The target is the energy transducer TonB from Segatella copri.

Target sequence: MIAIIGITIVLMFKPQSVSQPHVLKTIAVLPEGGQMPIFNGNGDINDFLRWVMTNIQYPKGLEDKPARVVINFTVQKDGTLGLFKVLEAPKEKAYEQTVIELLKRSPHWKPARLSDGEEVNMEFTLPVFFTPEVRKK

Starting binder sequence: NNLVAEYNERFNKLYDPYMELYEAKDPEEFEKAVEKLKEFAEENPEYAEFIEIIDEYEDDPDKQFEELAEAMKEKMEEMQEELEEKLEAQ

Predicted structure:
Amino acid sequence: MIAIIGITIVLMFKPQSVSQPHVLKTIAVLPEGGQMPIFNGNGDINDFLRWVMTNIQYPKGLEDKPARVVINFTVQKDGTLGLFKVLEAPKEKAYEQTVIELLKRSPHWKPARLSDGEEVNMEFTLPVFFTPEVRKK
Amino acid sequence: NNLVAEYNERFNKLYDPYMELYEAKDPEEFEKAVEKLKEFAEENPEYAEFIEIIDEYEDDPDKQFEELAEAMKEKMEEMQEELEEKLEAQ
């Protein structure tokens, strides 16, 4: 594995038919009785992290340099990942592009649900650390 | 707050000096990056092995880089394995 990943979760509620979303900046917390989004049929966030680790690829021509990419993304009500924001990335755009392109290929999600059954968007922050191979002995 | 956030913080603190070693464009920048890493390791006992590597290979910058990069990568891999084990235990 050449990438090492940690997640800080930021929850944003977007009330139905409301034009101004609320932003929660720390740890994703659903109100009591809600359900976290479900990855790939029956997976949790740890299963998603393993999927990222298994599928992330170094951008071509940049394999000799470490890089940190921090992407904020949304598990959307339609079950796709979207609304990508680059919070941190190196000058070489290919690093952030490879992360975003992978996230766009995510398996389908069941979206987060409030206690009344309402499906909601939910934001996550994903740091990705590219770690090159050291010269072979 | 949560286990992932704790490990992410530890990882970032080590990853920054790791990136600086690779980003050095010439011997002077490399020496500065190594000096900063040594100061970091002096303040963080879990990384004391980096001080030993720095001192052992002080006269061989290419070997010093190789040994530091390998040791730092191994430490970061250990951190990730620890996190994965702790998450599975939940």
């Amino acid at each position: 594995m050449i990438a090492i990943i940690g997640i800080t979760i930021v929850l944003m509620f977007k009330p139905q038919s409301v034009s101004q979303p609320h932003v929660l900046k720390t740890i994703a917390v659903l109100p009591e009785g809600g359900q976290m989004p479900i990855f790939n049929g029956n997976g949790d966030i740890n299963d998603f992290l393993r999927w990222v680790m298994t599928n992330i690829q170094y951008p071509k021509g940049l394999e000799d340099k470490p890089a940190r990419v921090v992407i904020n993304f949304t598990v959307q009500k339609d079950g796709t990942l979207g609304l990508f924001k680059v919070l941190e990335a190196p000058k070489e755009k290919a690093y952030e592009q490879t992360v975003i392109e992978l996230l766009k290929r995510s398996p389908h999600w069941k979206p987060a649900r409030l206690s009344d059954g309402e499906e909601v968007n939910m934001e996550f922050t994903l740091p990705v650390f590219f770690t090159p191979e050291v010269r072979k002995k | 707050n949560n286990l992932v956030a704790e490990y992410n913080e530890r990882f970032n603190k080590l990853y920054d000096p790791y990136m600086e070693l690779y980003e050095a464009k010439d011997p002077e920048e490399f020496e500065k990056a190594v000096e900063k890493l040594k100061e970091f390791a002096e303040e963080n006992p879990e990384y004391a092995e980096f001080i030993e590597i720095i001192d052992e290979y002080e006269d061989d910058p290419d070997k010093q880089f190789e040994e530091l990069a390998e040791a730092m990568k191994e430490k970061m891999e250990e951190m990730q394995e620890e996190l994965e084990e702790k998450l599975e235990a939940q």

Every structure and effect on binding described here is a computed prediction, plausible but never measured.

What does glutamate in place of Asp16, in the binder's first helix, do? The modelled interface deteriorates. Both side chains form a salt bridge with the target's Arg68, but the pose shifts with the longer one, and the binder's Asp62 pairs with target Lys137. The reach of the acid may matter as well as its charge.

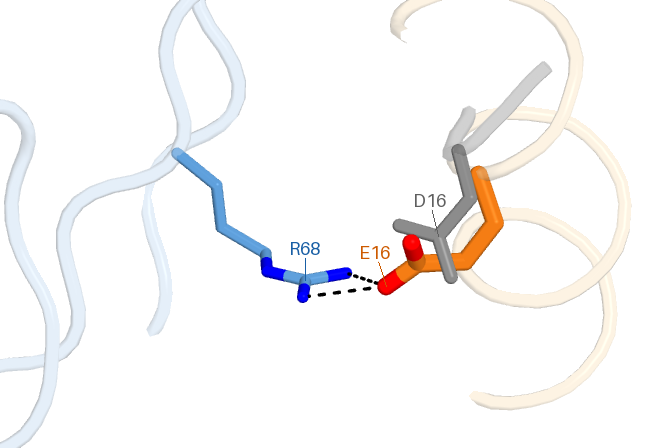
Glutamate in place of Asp16 beside Arg68, with the old side chain gray, the new one orange and the target's residues blue. In every panel, a dashed line is a polar contact in that particular model; the text counts only contacts that most of the models share.

How does the binder fare with glutamine in place of Met19? This candidate is a poorer predicted binder. Methionine packs against the target's Pro66, whereas glutamine only grazes Pro66 and Arg68. A polar amide is probably a worse partner for the nonpolar proline ring. The binder's Lys63 also comes near the like-charged target Arg135.

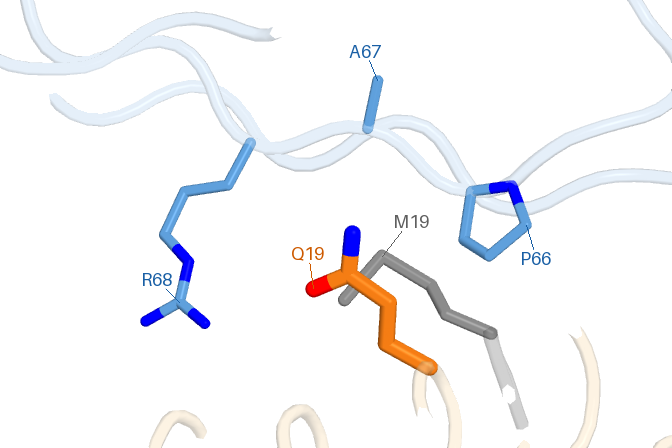
Glutamine in place of Met19, with target Pro66, Ala67 and Arg68.

What about methionine in place of the binder's Tyr22? The substitution is predicted to be harmful. Methionine still lies against the target's Pro66 and Pro132, but the pose moves, and the binder's Tyr15 and Tyr18 both lose their packing on Pro66. The rigid ring may help keep these neighbours seated.

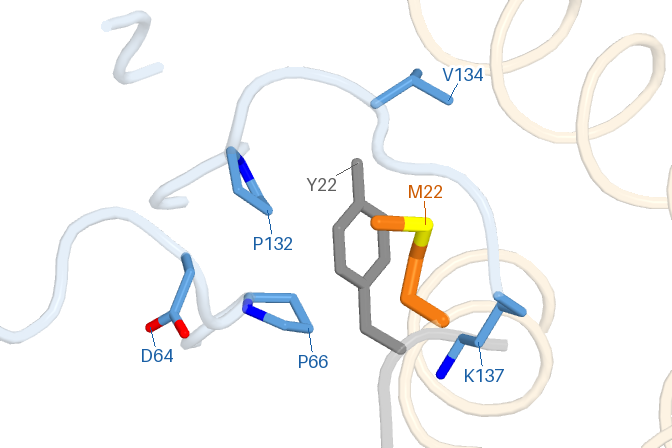
Methionine in place of Tyr22, with target residues including Pro66 and Pro132.

What happens with tyrosine in place of Leu87, in the binder's fourth helix? The modelled interface is no better and no worse. Leucine only brushes the target's Asn46, while tyrosine packs against target Lys25 in a shifted pose. The new contact brings no evident advantage, and the starting design remains the running best.

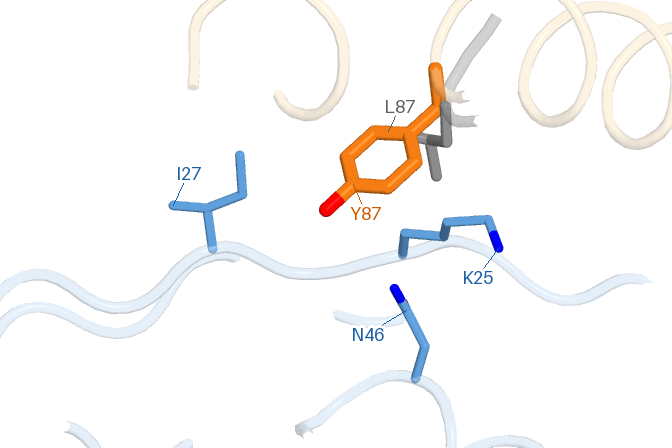
Tyrosine in place of Leu87, with target Lys25, Ile27 and Asn46.

How does glycine in place of the binder's Asp16 turn out? It makes a poorer predicted binder. With no side chain, the salt bridge to target Arg68 disappears, and the binder's Tyr15 stops packing on target Pro66. Glycine also tends to loosen helices, which may add to the cost.

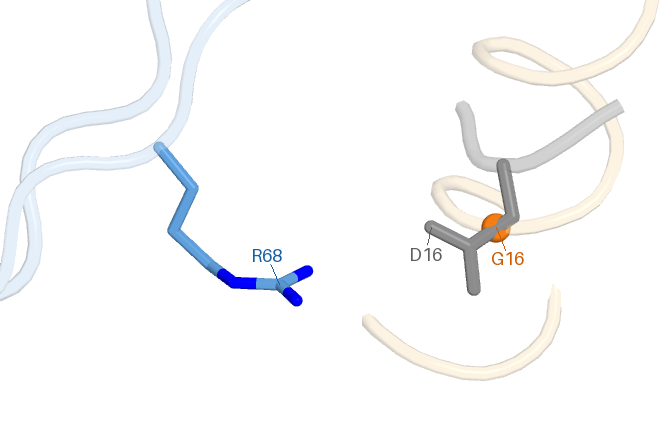
Glycine in place of Asp16, with target Arg68.

What comes of arginine in place of Glu66, in the binder's fourth helix? The substitution is predicted to be harmless, though without benefit. Glutamate skims the target's Val134 and Arg135, whereas arginine rests against Val134 as the pose shifts. Tolerance of a reversed charge suggests that charge matters little here.

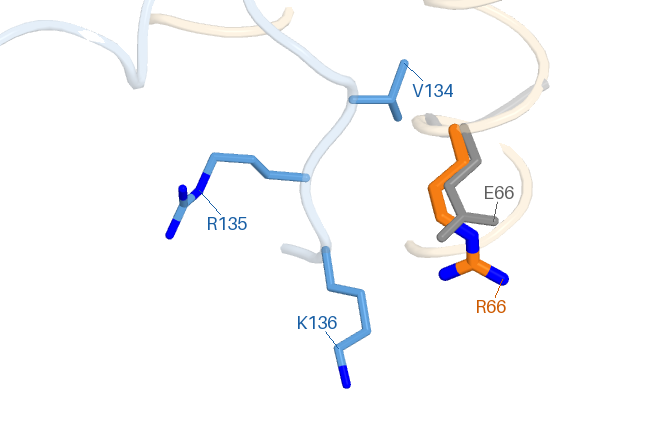
Arginine in place of Glu66, with target Val134, Arg135 and Lys136.

What is the effect of methionine in place of Asp62, in the same helix? The modelled interface deteriorates. Neither side chain keeps a steady contact with the target, although the binder's Tyr15 loses its packing on target Pro66. The contacts at position 62 do not explain the result.

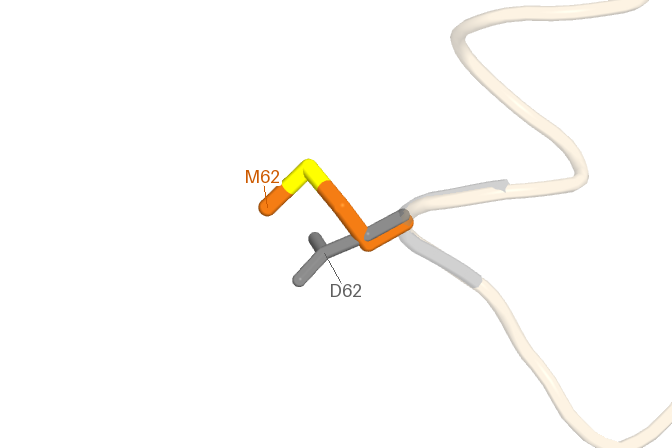
Methionine in place of Asp62, with no target residue near enough to be drawn.

What does tyrosine in place of Val4, early in the binder's first helix, do? This candidate is a far better predicted binder and becomes the running best. Valine hardly reaches the target's Ile7. In a shifted pose, tyrosine packs against target Ile9 and Leu49 and hydrogen-bonds to Asn46, while the binder's Asn8 gains packing on target Val10. A large ring with a polar tip seems well suited to this mix of greasy and polar partners.

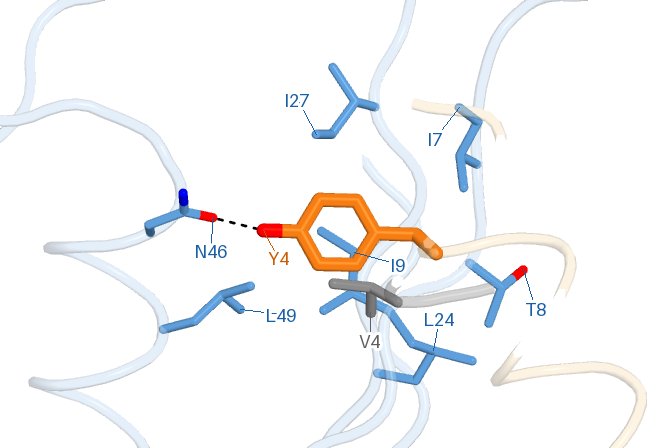
Tyrosine in place of Val4, with target residues including Ile7, Ile9, Asn46 and Leu49.

With Tyr4 carried forward, how does threonine in place of the binder's Leu87 fare? The modelled interface improves, so this candidate takes over as the running best. Leucine's glancing contact with target Asn46 becomes a hydrogen bond, and the binder's Gln80 now packs on target Met53. A short hydroxyl-bearing side chain probably matches the asparagine better than leucine or the bulky tyrosine does.

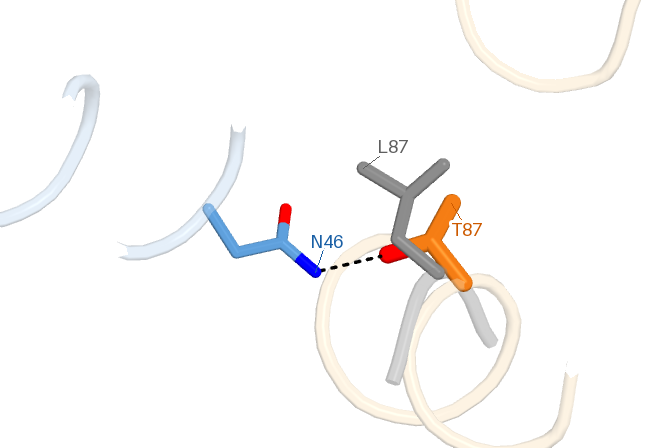
Threonine in place of Leu87, with target Asn46.

What about methionine in place of Gln80, in the binder's fourth helix? It is predicted to be harmful. Glutamine packs against the target's Met53, but methionine lies against target Gly6 instead. Trading a substantial side chain for a glycine as partner may leave less surface buried.

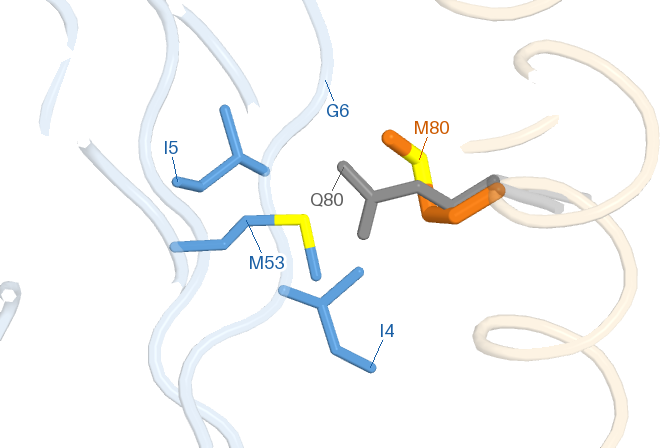
Methionine in place of Gln80, with target Ile4, Ile5, Gly6 and Met53.

What happens with leucine in place of the binder's Tyr4? The result is a poorer predicted binder. In the running best, tyrosine packs on target Ile9 and Ile45 and hydrogen-bonds to Asn46, whereas leucine packs only on Leu49. The binder's Thr87 also trades its hydrogen bond to Asn46 for simple packing, though its Glu84 gains contact with target Met53. Like valine, leucine apparently lacks the reach and polar tip this site favors.

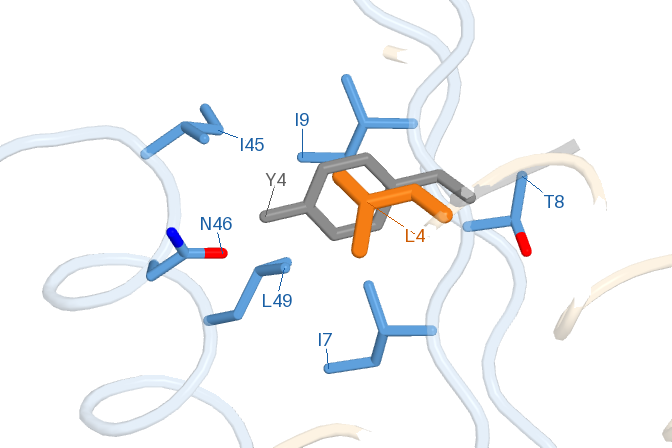
Leucine in place of Tyr4, with target residues including Ile9, Ile45, Asn46 and Leu49.

How does alanine in place of Glu70, in the binder's fourth helix, turn out? The modelled interface holds about level. Glutamate is only just in contact with the target's Val134, and alanine packs against it. The acid seems dispensable, but the running best keeps it.

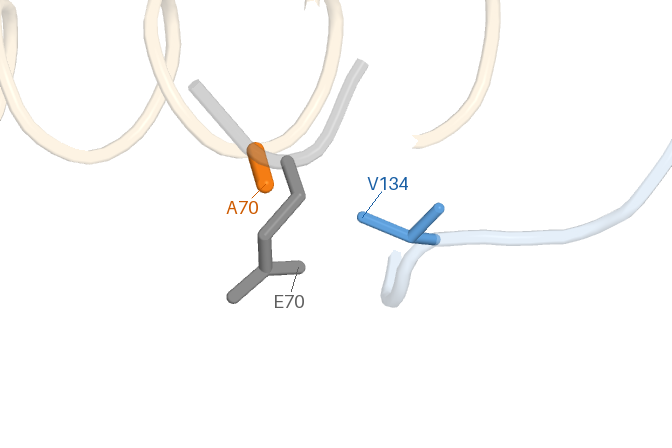
Alanine in place of Glu70, with target Val134.

What comes of threonine in place of Asn12, in the binder's first helix? The modelled interface deteriorates sharply. Asparagine hydrogen-bonds to the target's Arg68 and packs on its Phe129, while threonine scarcely meets either. Although also polar, threonine is shorter and branches close to the backbone, so it probably cannot span the gap.

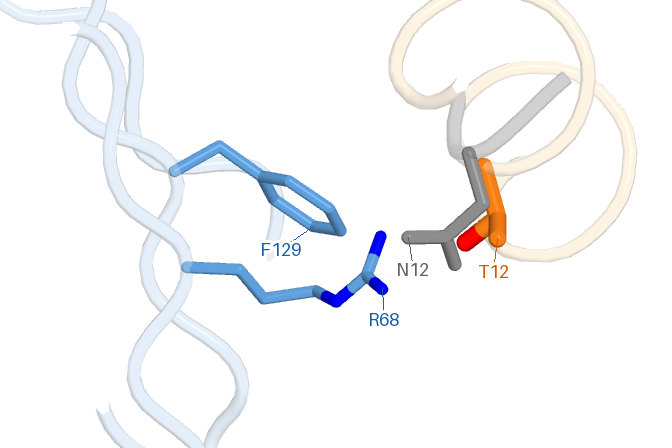
Threonine in place of Asn12, with target Arg68 and Phe129.

What does phenylalanine in place of Glu84, in the binder's fourth helix, do? The substitution is predicted to be helpful and joins Tyr4 and Thr87 in the running best. Glutamate only grazes the target's Asn46 and Met53. Phenylalanine packs against both, and against Leu49 and Arg50 on the same target helix. Its broad nonpolar face likely covers surface that the acid leaves exposed.

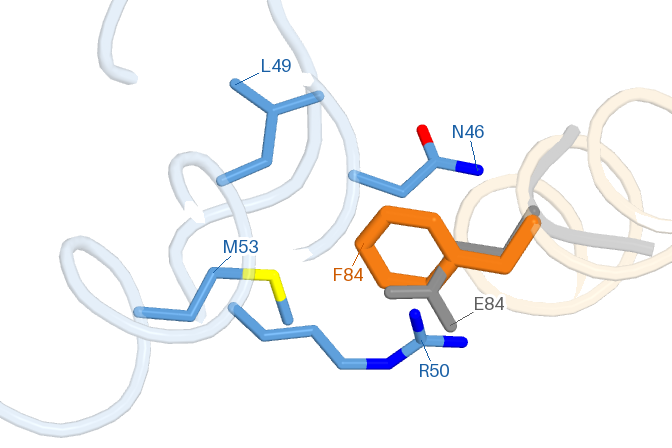
Phenylalanine in place of Glu84, with target Asn46, Leu49, Arg50 and Met53.

How does the binder fare with phenylalanine in place of Tyr18? Predicted binding is essentially unchanged, and the running best stands. Either ring packs on the target's Pro66, Thr131 and Pro132, which suggests that the hydroxyl adds little. The binder's Tyr4 and Tyr15 lose packing on target Ile9 and Pro66 respectively, at no clear cost.

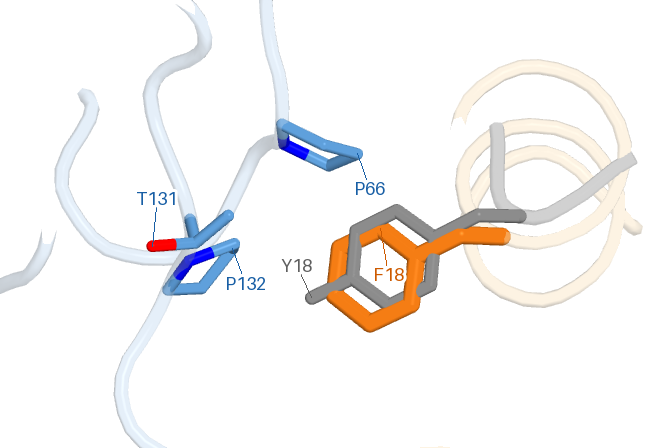
Phenylalanine in place of Tyr18, with target Pro66, Thr131 and Pro132.

What is the effect of tyrosine in place of Lys73, in the binder's fourth helix? It is predicted to be harmful. Lysine packs on target Thr131 and hydrogen-bonds to the backbone of Pro132. Tyrosine packs on Thr131 and Glu133 but misses that bond, and the binder's Glu66 loses its packing on target Val134. A flexible chain ending in an amine seems the better fit for this loop.

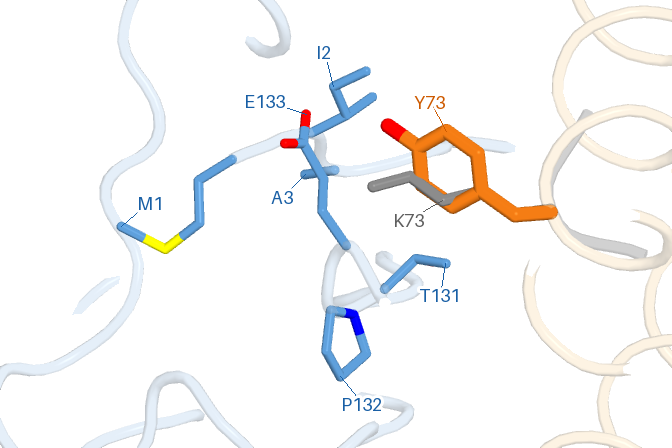
Tyrosine in place of Lys73, with target residues including Thr131, Pro132 and Glu133.

What about methionine in place of the binder's Phe84? The modelled interface stays much the same, so phenylalanine is retained. Methionine gives up packing on target Met53 but keeps it on Asn46, Leu49 and Arg50, and a backbone hydrogen bond to Asn46 appears. Nonpolar bulk, aromatic or not, seems to be what counts.

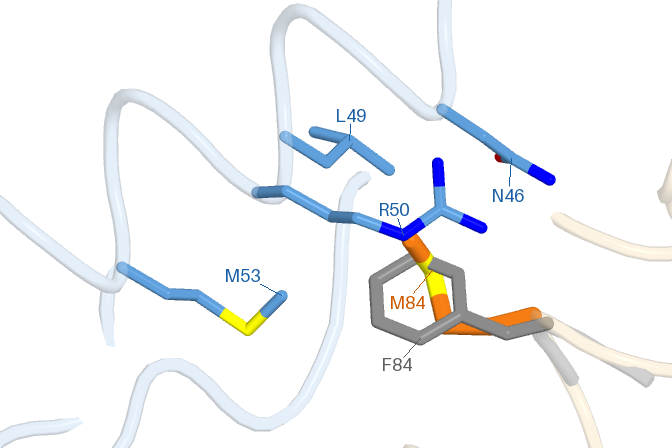
Methionine in place of Phe84, with target Asn46, Leu49, Arg50 and Met53.

The best design overall carries tyrosine in place of Val4, phenylalanine in place of Glu84 and threonine in place of Leu87. It is a far better predicted binder than the start, with a confidently modelled interface.

Final binder sequence: NNLYAEYNERFNKLYDPYMELYEAKDPEEFEKAVEKLKEFAEENPEYAEFIEIIDEYEDDPDKQFEELAEAMKEKMEEMQEELFEKTEAQ

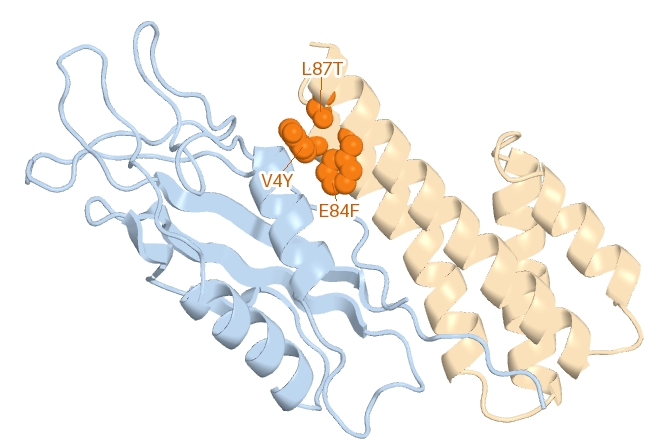
The final complex, with the target pale blue, the binder pale orange and the side chains that differ from the start as orange spheres.

Around the target helix bearing Asn46, the predictions favor tyrosine at binder position 4, a large nonpolar side chain at 84 and a small hydrogen-bonding one at 87. Glutamine suits position 80, where it packs on target Met53 and, in the final model, bonds to the backbone of Ile5.

At the target's Arg68 and Phe129, they favor the binder's Asn12 and Asp16. Between these sits Tyr15, never substituted, which hydrogen-bonds to the backbone of target Ala67 and Phe130. The target's Pro66 and Pro132 are best covered by rings at binder positions 18 and 22 and methionine at 19, with Lys73 bonding to the Pro132 backbone. Binder positions 66 and 70 look more forgiving.

The predictions argue against aliphatic side chains at position 4, a lengthened or missing acid at 16, a polar amide at 19, a ring at 73, methionine at 22, 62 or 80 and, most strongly, threonine at 12.